User: The target is the prolyl-tRNA editing protein ProX from the Asgard group: MEPALAAWLEENGVEYKIHTHPAVFTAAEAKIHCSHIPGLHCKNLFLKEKDTENFYLVTIPADQRLDIKSLRSKLKSAHLTFANEEDLEKYLGLTKGAVSPLGLVNDKTNKVVIVLEEIVWEANKVTFHPNINTKTLELSKDSFHRFIKNTGNRLLVLDL

The starting binder is a nanobody: QVQLQESGGGLVQAGDSLRLSCAASGRTDSIEAMGWFRQAPGKEREFVAASAEKTYYADSVKGRFTISRNNAKNTVYLQMNSLKPEDTAVYYCVAGESDTLFNLLQYLDEAYWGQGTQVTVSS

The predicted pose of the binder on its target:
Amino acid sequence: MEPALAAWLEENGVEYKIHTHPAVFTAAEAKIHCSHIPGLHCKNLFLKEKDTENFYLVTIPADQRLDIKSLRSKLKSAHLTFANEEDLEKYLGLTKGAVSPLGLVNDKTNKVVIVLEEIVWEANKVTFHPNINTKTLELSKDSFHRFIKNTGNRLLVLDL
Amino acid sequence: QVQLQESGGGLVQAGDSLRLSCAASGRTDSIEAMGWFRQAPGKEREFVAASAEKTYYADSVKGRFTISRNNAKNTVYLQMNSLKPEDTAVYYCVAGESDTLFNLLQYLDEAYWGQGTQVTVSS
Repeated sequence: MEPALAAWLEENGVEYKIHTHPAVFTAAEAKIHCSHIPGLHCKNLFLKEKDTENFYLVTIPADQRLDIKSLRSKLKSAHLTFANEEDLEKYLGLTKGAVSPLGLVNDKTNKVVIVLEEIVWEANKVTFHPNINTKTLELSKDSFHRFIKNTGNRLLVLDL
Repeated sequence: QVQLQESGGGLVQAGDSLRLSCAASGRTDSIEAMGWFRQAPGKEREFVAASAEKTYYADSVKGRFTISRNNAKNTVYLQMNSLKPEDTAVYYCVAGESDTLFNLLQYLDEAYWGQGTQVTVSS
């Protein structure tokens, strides 16, 4: 985990646990290597509304697949695409590593809209792959809610 | 929603060639990139080749492996020439909804994966 992110979490009173495990690419591998880690396992997609500067960071349970058509309807947006490498670096500070809400500490203009599946927001514990798929960060509900609040980004909680 | 079926694996000797195939079925109109990963026993799954906005190869296979794609059949192929014992692995087909290698690799947890096909190269 980047020292700057760890410092930000401490300064904002965000508590976490970190776990190390073999790399995981699939739900089956996650079941083998990560199922002992408590909390709701999540995945994250950084999307862009085509031909605009509107960005969405979407977080859903790891065992679900995002229904982009349904999301587009709920956002009343135009076509959604995956944001490119330049956008990831600019808004999430990612030159290498996994997309997660933790990257929002780098969104200095609060441009990115946070979109959370309702189950993620309401979970007693959540987990993310911070930067790499060999690590899992575990946050309590209160810690995750504090993190989201302290980013200052717009939040949408949706039934996805 | 999308199912991937690999074929063409087997046991061969060093120096031999082998051709892998992966056919996609189901809701395939959303697929933008297809490729191959492999996993040797006791090792992490590693990138081999992808057909995305252009073709990409891992350094360890450049010049020996060729990826090709038939979009009409939703099928990707991996021609493997000059096989070495270190190429022994389970080979997995992968397909993604993003059109760049960067985003295919970024969103492997949203990608579709095949069940894998064993390639064994004996000396």

Where do they meet?

Model: The nanobody's CDR3 lies across target strand residues Lys43, Leu45, Phe46 and Phe82, reaching nearby loops and the helical Glu85 and Leu88. Binder framework residues Arg45 and Trp113 meet the target around Phe25. Numbering is sequential along each chain, with no antibody scheme. All structures and outcomes here are computed, not measured, with binding predicted from a model's interface score. Each variant is compared with the parent, the best design up to that point.

User: What does Y107L do in CDR3?

Model: It is predicted to weaken binding greatly. Binder Tyr107 rests against target Leu45, Phe82 and Val99 and hydrogen bonds to the backbone of Phe46. Leucine is shorter and cannot make that bond, which may be why no reliable pose emerges.

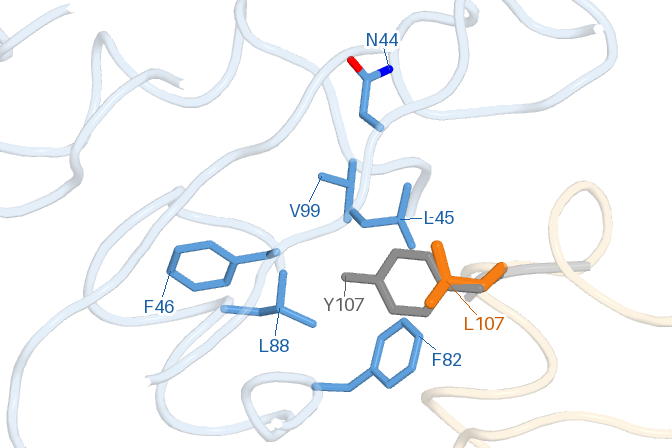
Y107L laid onto the parent's pose near target Leu45, Phe46 and Phe82, with the old side chain gray, the new one orange and target residues blue. Here and below, any dashes link polar atoms that lie close in one sampled model; the text counts only contacts that most of the models share.

User: And E110V, further along the loop?

Model: That variant is far inferior by the score, with no dependable placement. Binder Glu110 forms salt bridges with target Lys43 and Arg65, lies against Leu45 and hydrogen bonds to the Arg65 and Leu66 stretch. Short, branched valine probably lacks the reach and polar tip this spot needs.

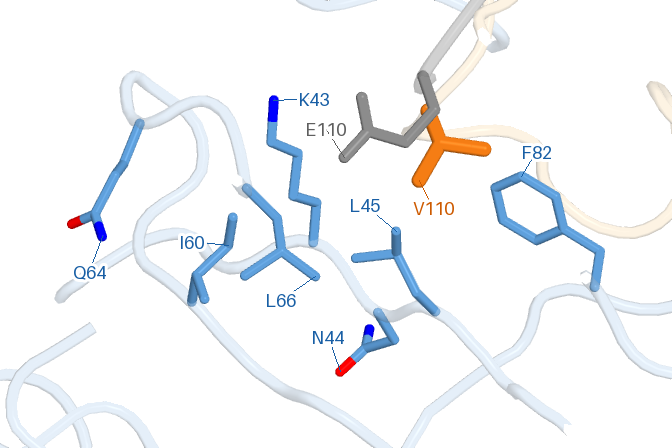
E110V beside target Lys43, Leu45 and Leu66.

User: What about S98P, early in CDR3?

Model: A large weakening of binding is predicted. Binder Ser98 sits against target Phe82, whereas the proline variant has no trustworthy pose. Proline removes a backbone NH and restricts the chain, so it may distort the loop.

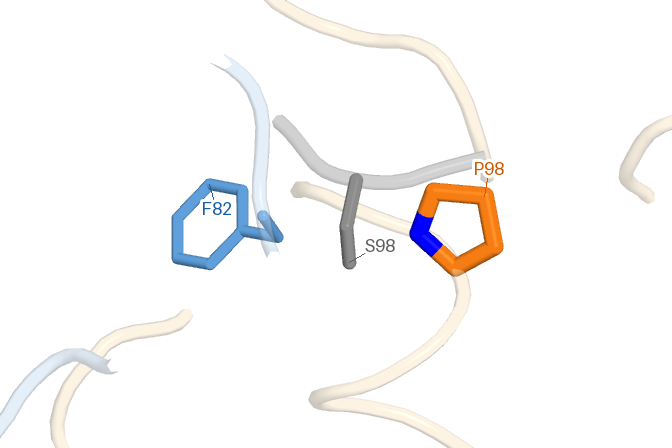
S98P laid onto the parent's pose next to target Phe82.

User: How does F102M fare?

Model: By the score it is much inferior. Binder Phe102 lies on target Glu85 and Leu88. Methionine is also hydrophobic, yet the complex becomes uncertain, suggesting that a flat, rigid ring matters on this helix.

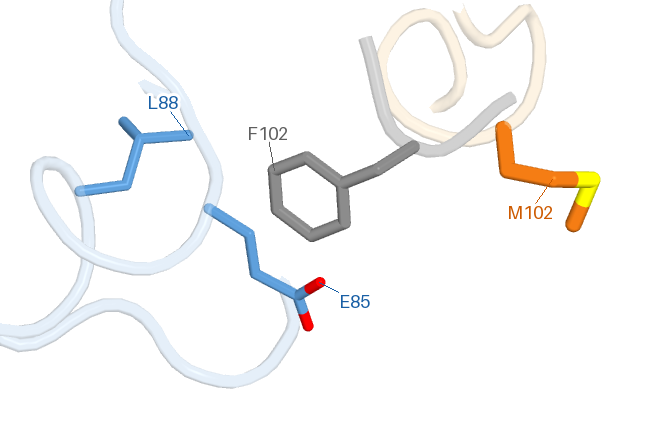
F102M laid onto the parent's pose by target Glu85 and Leu88.

User: And N103I together with Y112T, both in CDR3?

Model: The pair is predicted to weaken binding sharply, and no clear pose results. In the parent, binder Asn103 hydrogen bonds to the backbone of target Ala83, and binder Tyr112 leans on target Arg65. Isoleucine has no polar group and threonine no ring, so either loss could be responsible.

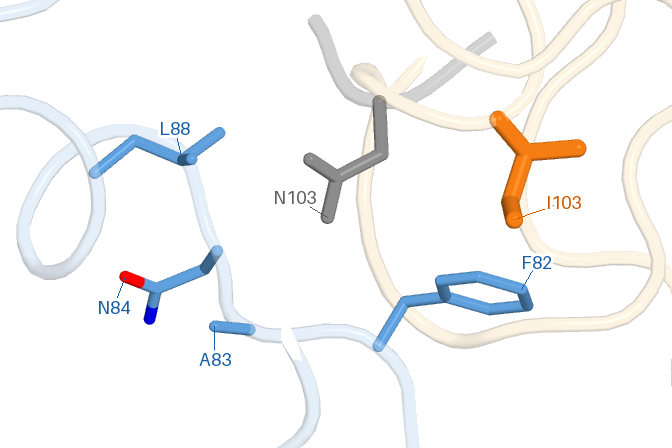
N103I near target Phe82, Ala83 and Asn84.

User: What happens with N103P plus E110Q?

Model: The variant is about level with the parent by the score and is not kept. Binder Pro103 trades the bond to target Ala83 for packing on Phe82. Binder Gln110 gives up the salt bridges but keeps its bonds to target Arg65 and Leu66, and packs on Leu66 and Phe82. The pose shifts, and contacts with target Glu29, Leu88 and Val99 drop away. Gains and losses may be cancelling.

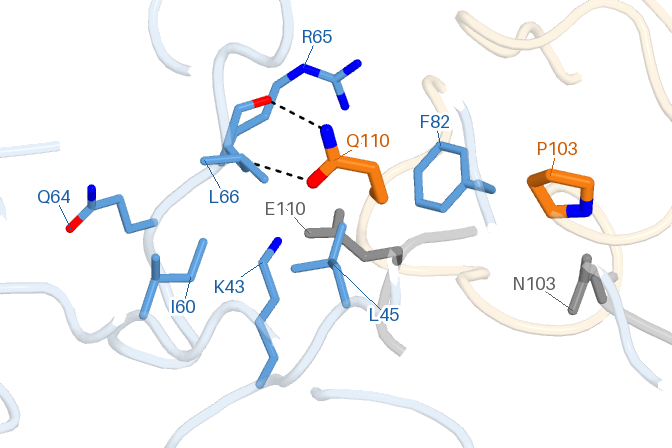
E110Q and N103P among target Lys43, Leu45, Arg65, Leu66 and Phe82.

User: What does S98A do?

Model: It is predicted to strengthen binding and becomes the parent. Binder Ala98 touches target Phe82 as serine does, while binder Arg45 loses its salt bridge to target Glu29. The contacts do not explain the gain, though a small nonpolar side chain may suit the ring better than a hydroxyl.

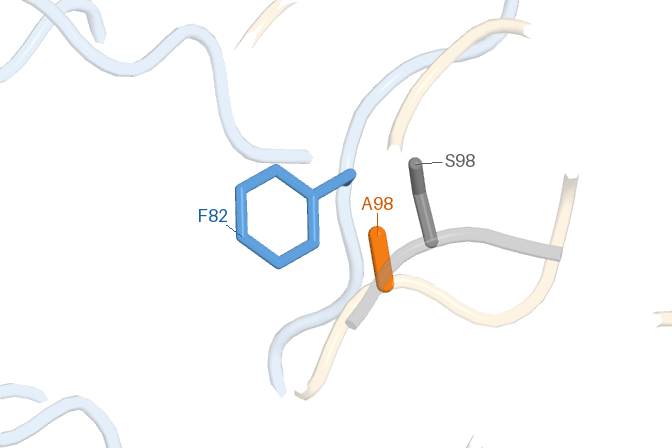
S98A next to target Phe82.

User: And F102Q?

Model: This one is far inferior by the score. Binder Gln102 still touches target Glu85 but loses Leu88, and binder Asp109 lets go of target Lys43. A polar amide probably covers the leucine poorly.

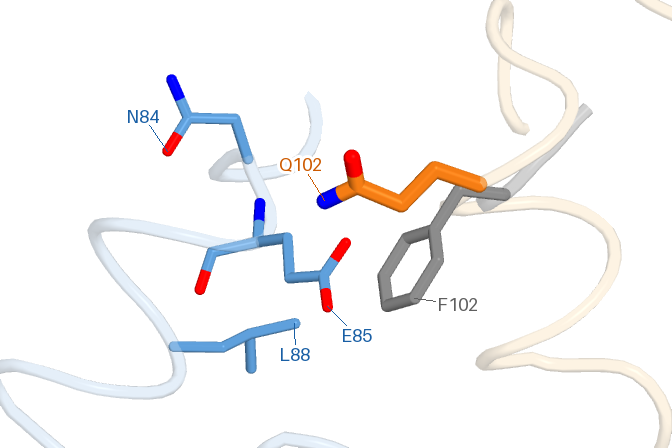
F102Q by target Asn84, Glu85 and Leu88.

User: How about E110Y?

Model: Predicted binding weakens greatly, and the binder finds no settled position. A bulky ring probably cannot fit where binder Glu110 reaches between target Lys43, Leu45 and Leu66.

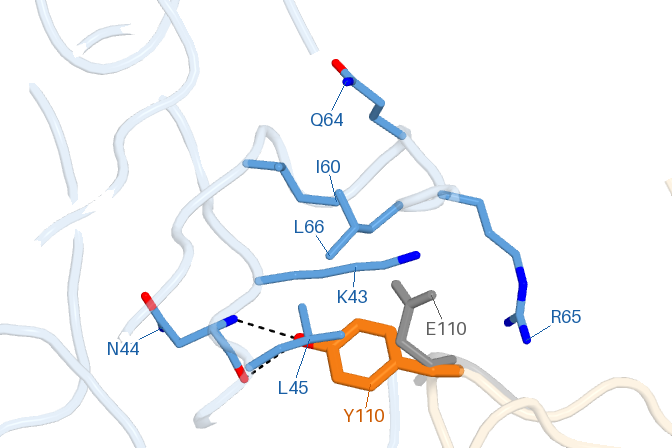
E110Y among target Lys43, Leu45, Arg65 and Leu66.

User: What about E32Y in CDR1 with G96S in CDR3?

Model: The pair is superior by the score, and both mutations carry forward. Binder Glu32 has no lasting target contact, whereas Tyr32 packs against target His79 and hydrogen bonds to it. Binder position 96 makes no steady contact before or after.

Elsewhere, binder Arg27 gains a salt bridge to target Asp67, binder Phe102 reaches target Lys96, and binder Asp109 bonds to target Ala27 instead of Lys43. Packing on target Val99 is lost. The tyrosine is the more visible change, but the serine could influence the loop's shape, so neither earns sole credit.

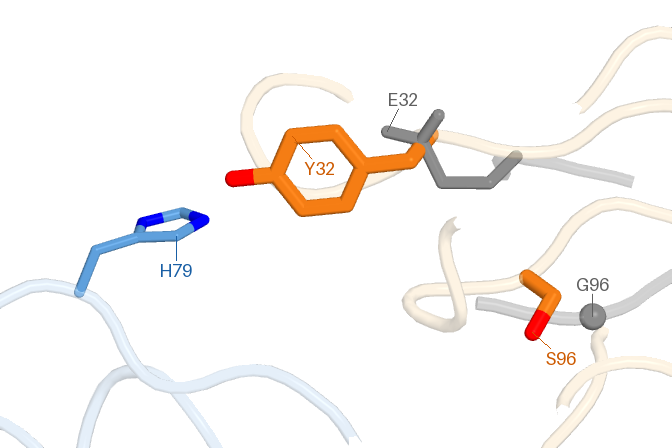
E32Y and G96S, shown with target His79.

User: What does F102W do?

Model: It is predicted to weaken binding. Binder Trp102 keeps target Glu85 and Leu88 and adds a hydrogen bond to Glu85, but loses Lys96. Binder Asp109 also leaves target Thr26 and Ala27. The larger ring may nudge the loop out of its best fit.

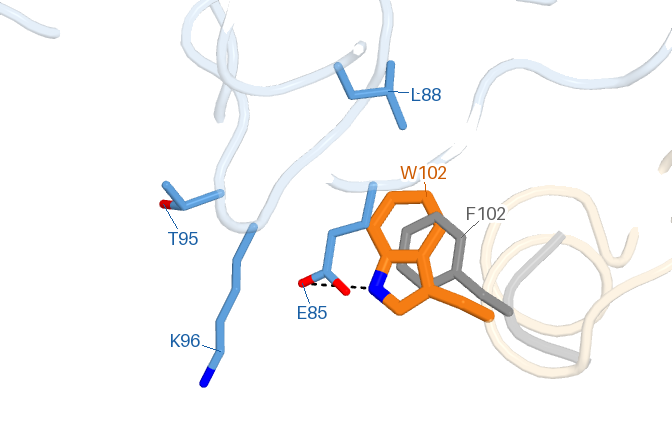
F102W near target Glu85, Leu88 and Lys96.

User: And Y32K combined with E110Y?

Model: The score marks it as much inferior, and its placement is unreliable. The mutations remove the binder ring that meets target His79 and the glutamate paired with target Lys43. E110Y is very damaging alone in an earlier parent, so little can be concluded about the lysine.

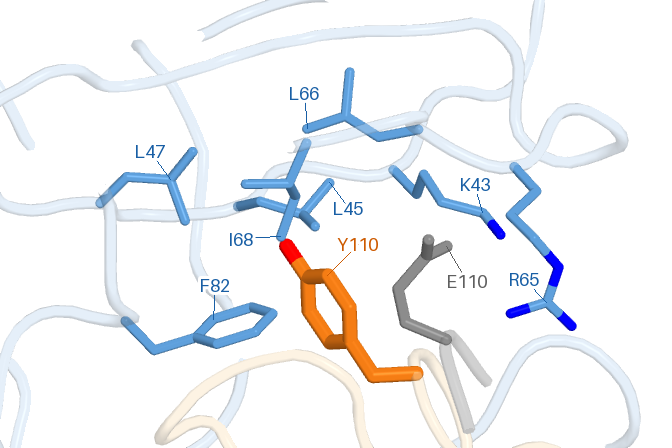
E110Y laid onto the parent's pose near target Lys43, Leu45 and Leu66.

User: How does Y107F compare?

Model: It is predicted to weaken binding by a wide margin. Binder Phe107 still packs on target Leu45 and Phe82 and even picks up Val99, but the hydrogen bond to the Phe46 backbone is gone. Some binder packing on target Lys43 and Lys96 also disappears. Since only a hydroxyl is removed, that bond looks like a key anchor, which fits the leucine result too.

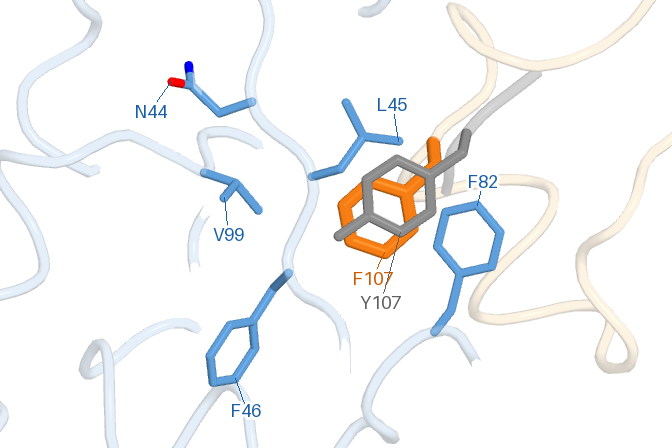
Y107F beside target Leu45, Phe46, Phe82 and Val99.

User: What about F102N?

Model: It proves far inferior by the score, without a credible pose. Small, polar asparagine is unlikely to replace the binder ring's spread over target Glu85, Leu88 and Lys96.

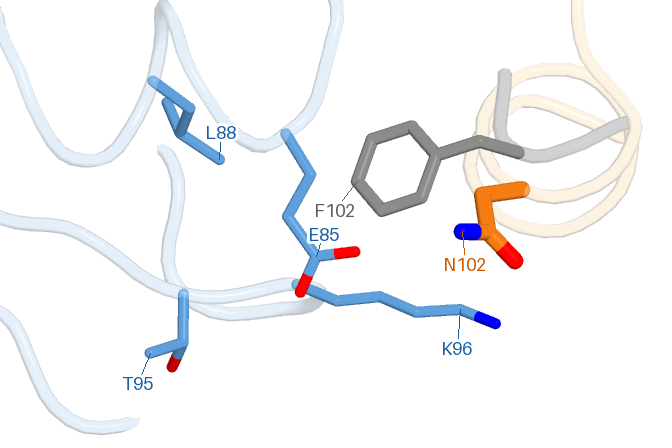
F102N near target Glu85, Leu88 and Lys96.

User: And E97K with Y112F, both in CDR3?

Model: Together they are predicted to weaken binding. Binder Glu97 only grazes target Leu66, Ile68 and Phe82, and Lys97 grazes just Phe82. Binder Phe112 keeps the packing on target Arg65. Contacts with target Val99 return, but binder Arg27 loses its salt bridge to target Asp67, and some packing on target Lys43 and Lys96 goes. Charge reversal near a site with several basic residues may be the cause, though the missing hydroxyl cannot be excluded.

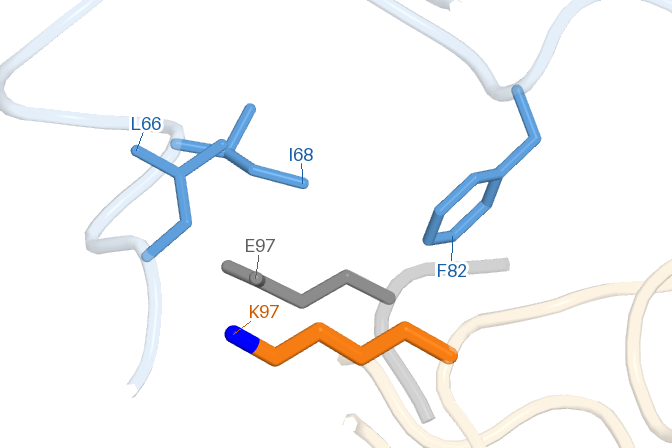
E97K near target Leu66, Ile68 and Phe82.

User: How does F102S fare?

Model: Binding is predicted to weaken severely. Binder Ser102 only brushes target Glu85 and misses Leu88 and Lys96. Every replacement here trails phenylalanine, and tryptophan trails least, consistent with a need for an aromatic face of the right size.

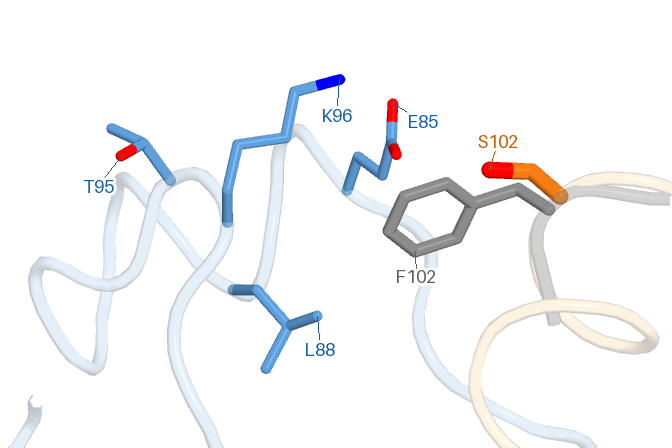
F102S by target Glu85, Leu88 and Lys96.

User: What does E110Q do on its own?

Model: It is superior by the score and becomes the parent. Binder Gln110 exchanges the salt bridge to target Lys43 for a hydrogen bond, keeps Leu45 and Arg65, and adds packing and a hydrogen bond to Leu66. Binder Asp109 bonds to target Lys43 again, at the expense of Thr26 and Ala27, and binder Phe102 loses target Lys96.

Glutamine has glutamate's length but can also donate a hydrogen bond to a backbone carbonyl, and it costs less to bury. Taken with valine and tyrosine, this suggests that shape and polarity matter more here than charge.

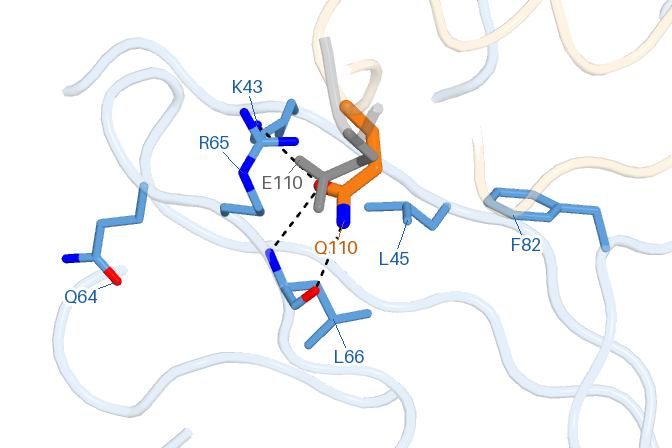
E110Q among target Lys43, Leu45, Arg65 and Leu66.

User: And N103G with Q106I, both in CDR3?

Model: The combination is inferior by the score. Binder Gly103 loses asparagine's packing on target Phe82 and its bond to the Ala83 backbone. Binder Ile106 only skims target Leu88 and Val99, whereas glutamine packs on Val99 and bonds to the backbone of target Gly97. Both lost bonds may matter, but their effects cannot be separated.

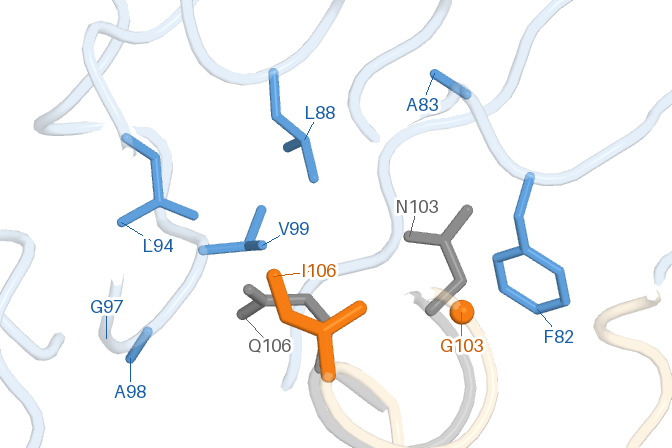
Q106I and N103G near target Phe82, Ala83, Leu88, Gly97 and Val99.

User: Which design comes out best overall?

Model: The one carrying E32Y, G96S, S98A and E110Q. It is far superior to the start by the score, and its predicted interface is confident, although binder Tyr32's contact with target His79 is no longer among the steady ones.

Its sequence is: QVQLQESGGGLVQAGDSLRLSCAASGRTDSIYAMGWFRQAPGKEREFVAASAEKTYYADSVKGRFTISRNNAKNTVYLQMNSLKPEDTAVYYCVASEADTLFNLLQYLDQAYWGQGTQVTVSS

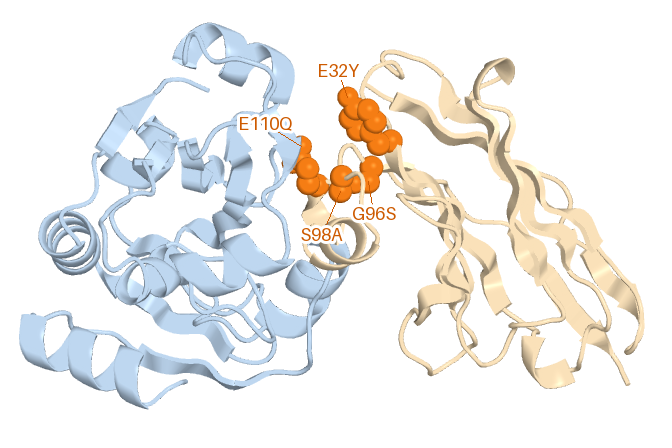
The whole final complex, with the target pale blue, the binder pale orange and side chains that differ from the start as orange spheres.

User: So what does this target want from a binder?

Model: The predictions favor a CDR3 that covers the hydrophobic patch around target Leu45 and Phe82 while hydrogen bonding to exposed backbone. Three binder positions stand out. Position 107 needs tyrosine, with its ring on that patch and its hydroxyl at target Phe46. Position 102 prefers phenylalanine against target Glu85 and Leu88. Position 110 suits a slender polar side chain between target Lys43 and Leu66, with glutamine ahead of glutamate.

Binder position 98 favors a small alanine against target Phe82. With less certainty, because they change only in pairs, the predictions support keeping binder Tyr32 with Ser96, along with Glu97, Asn103, Gln106 and Tyr112.

They disfavor removing the hydroxyl at binder position 107, using nonaromatic or oversized residues at 102, placing valine or tyrosine at 110, and putting proline at 98.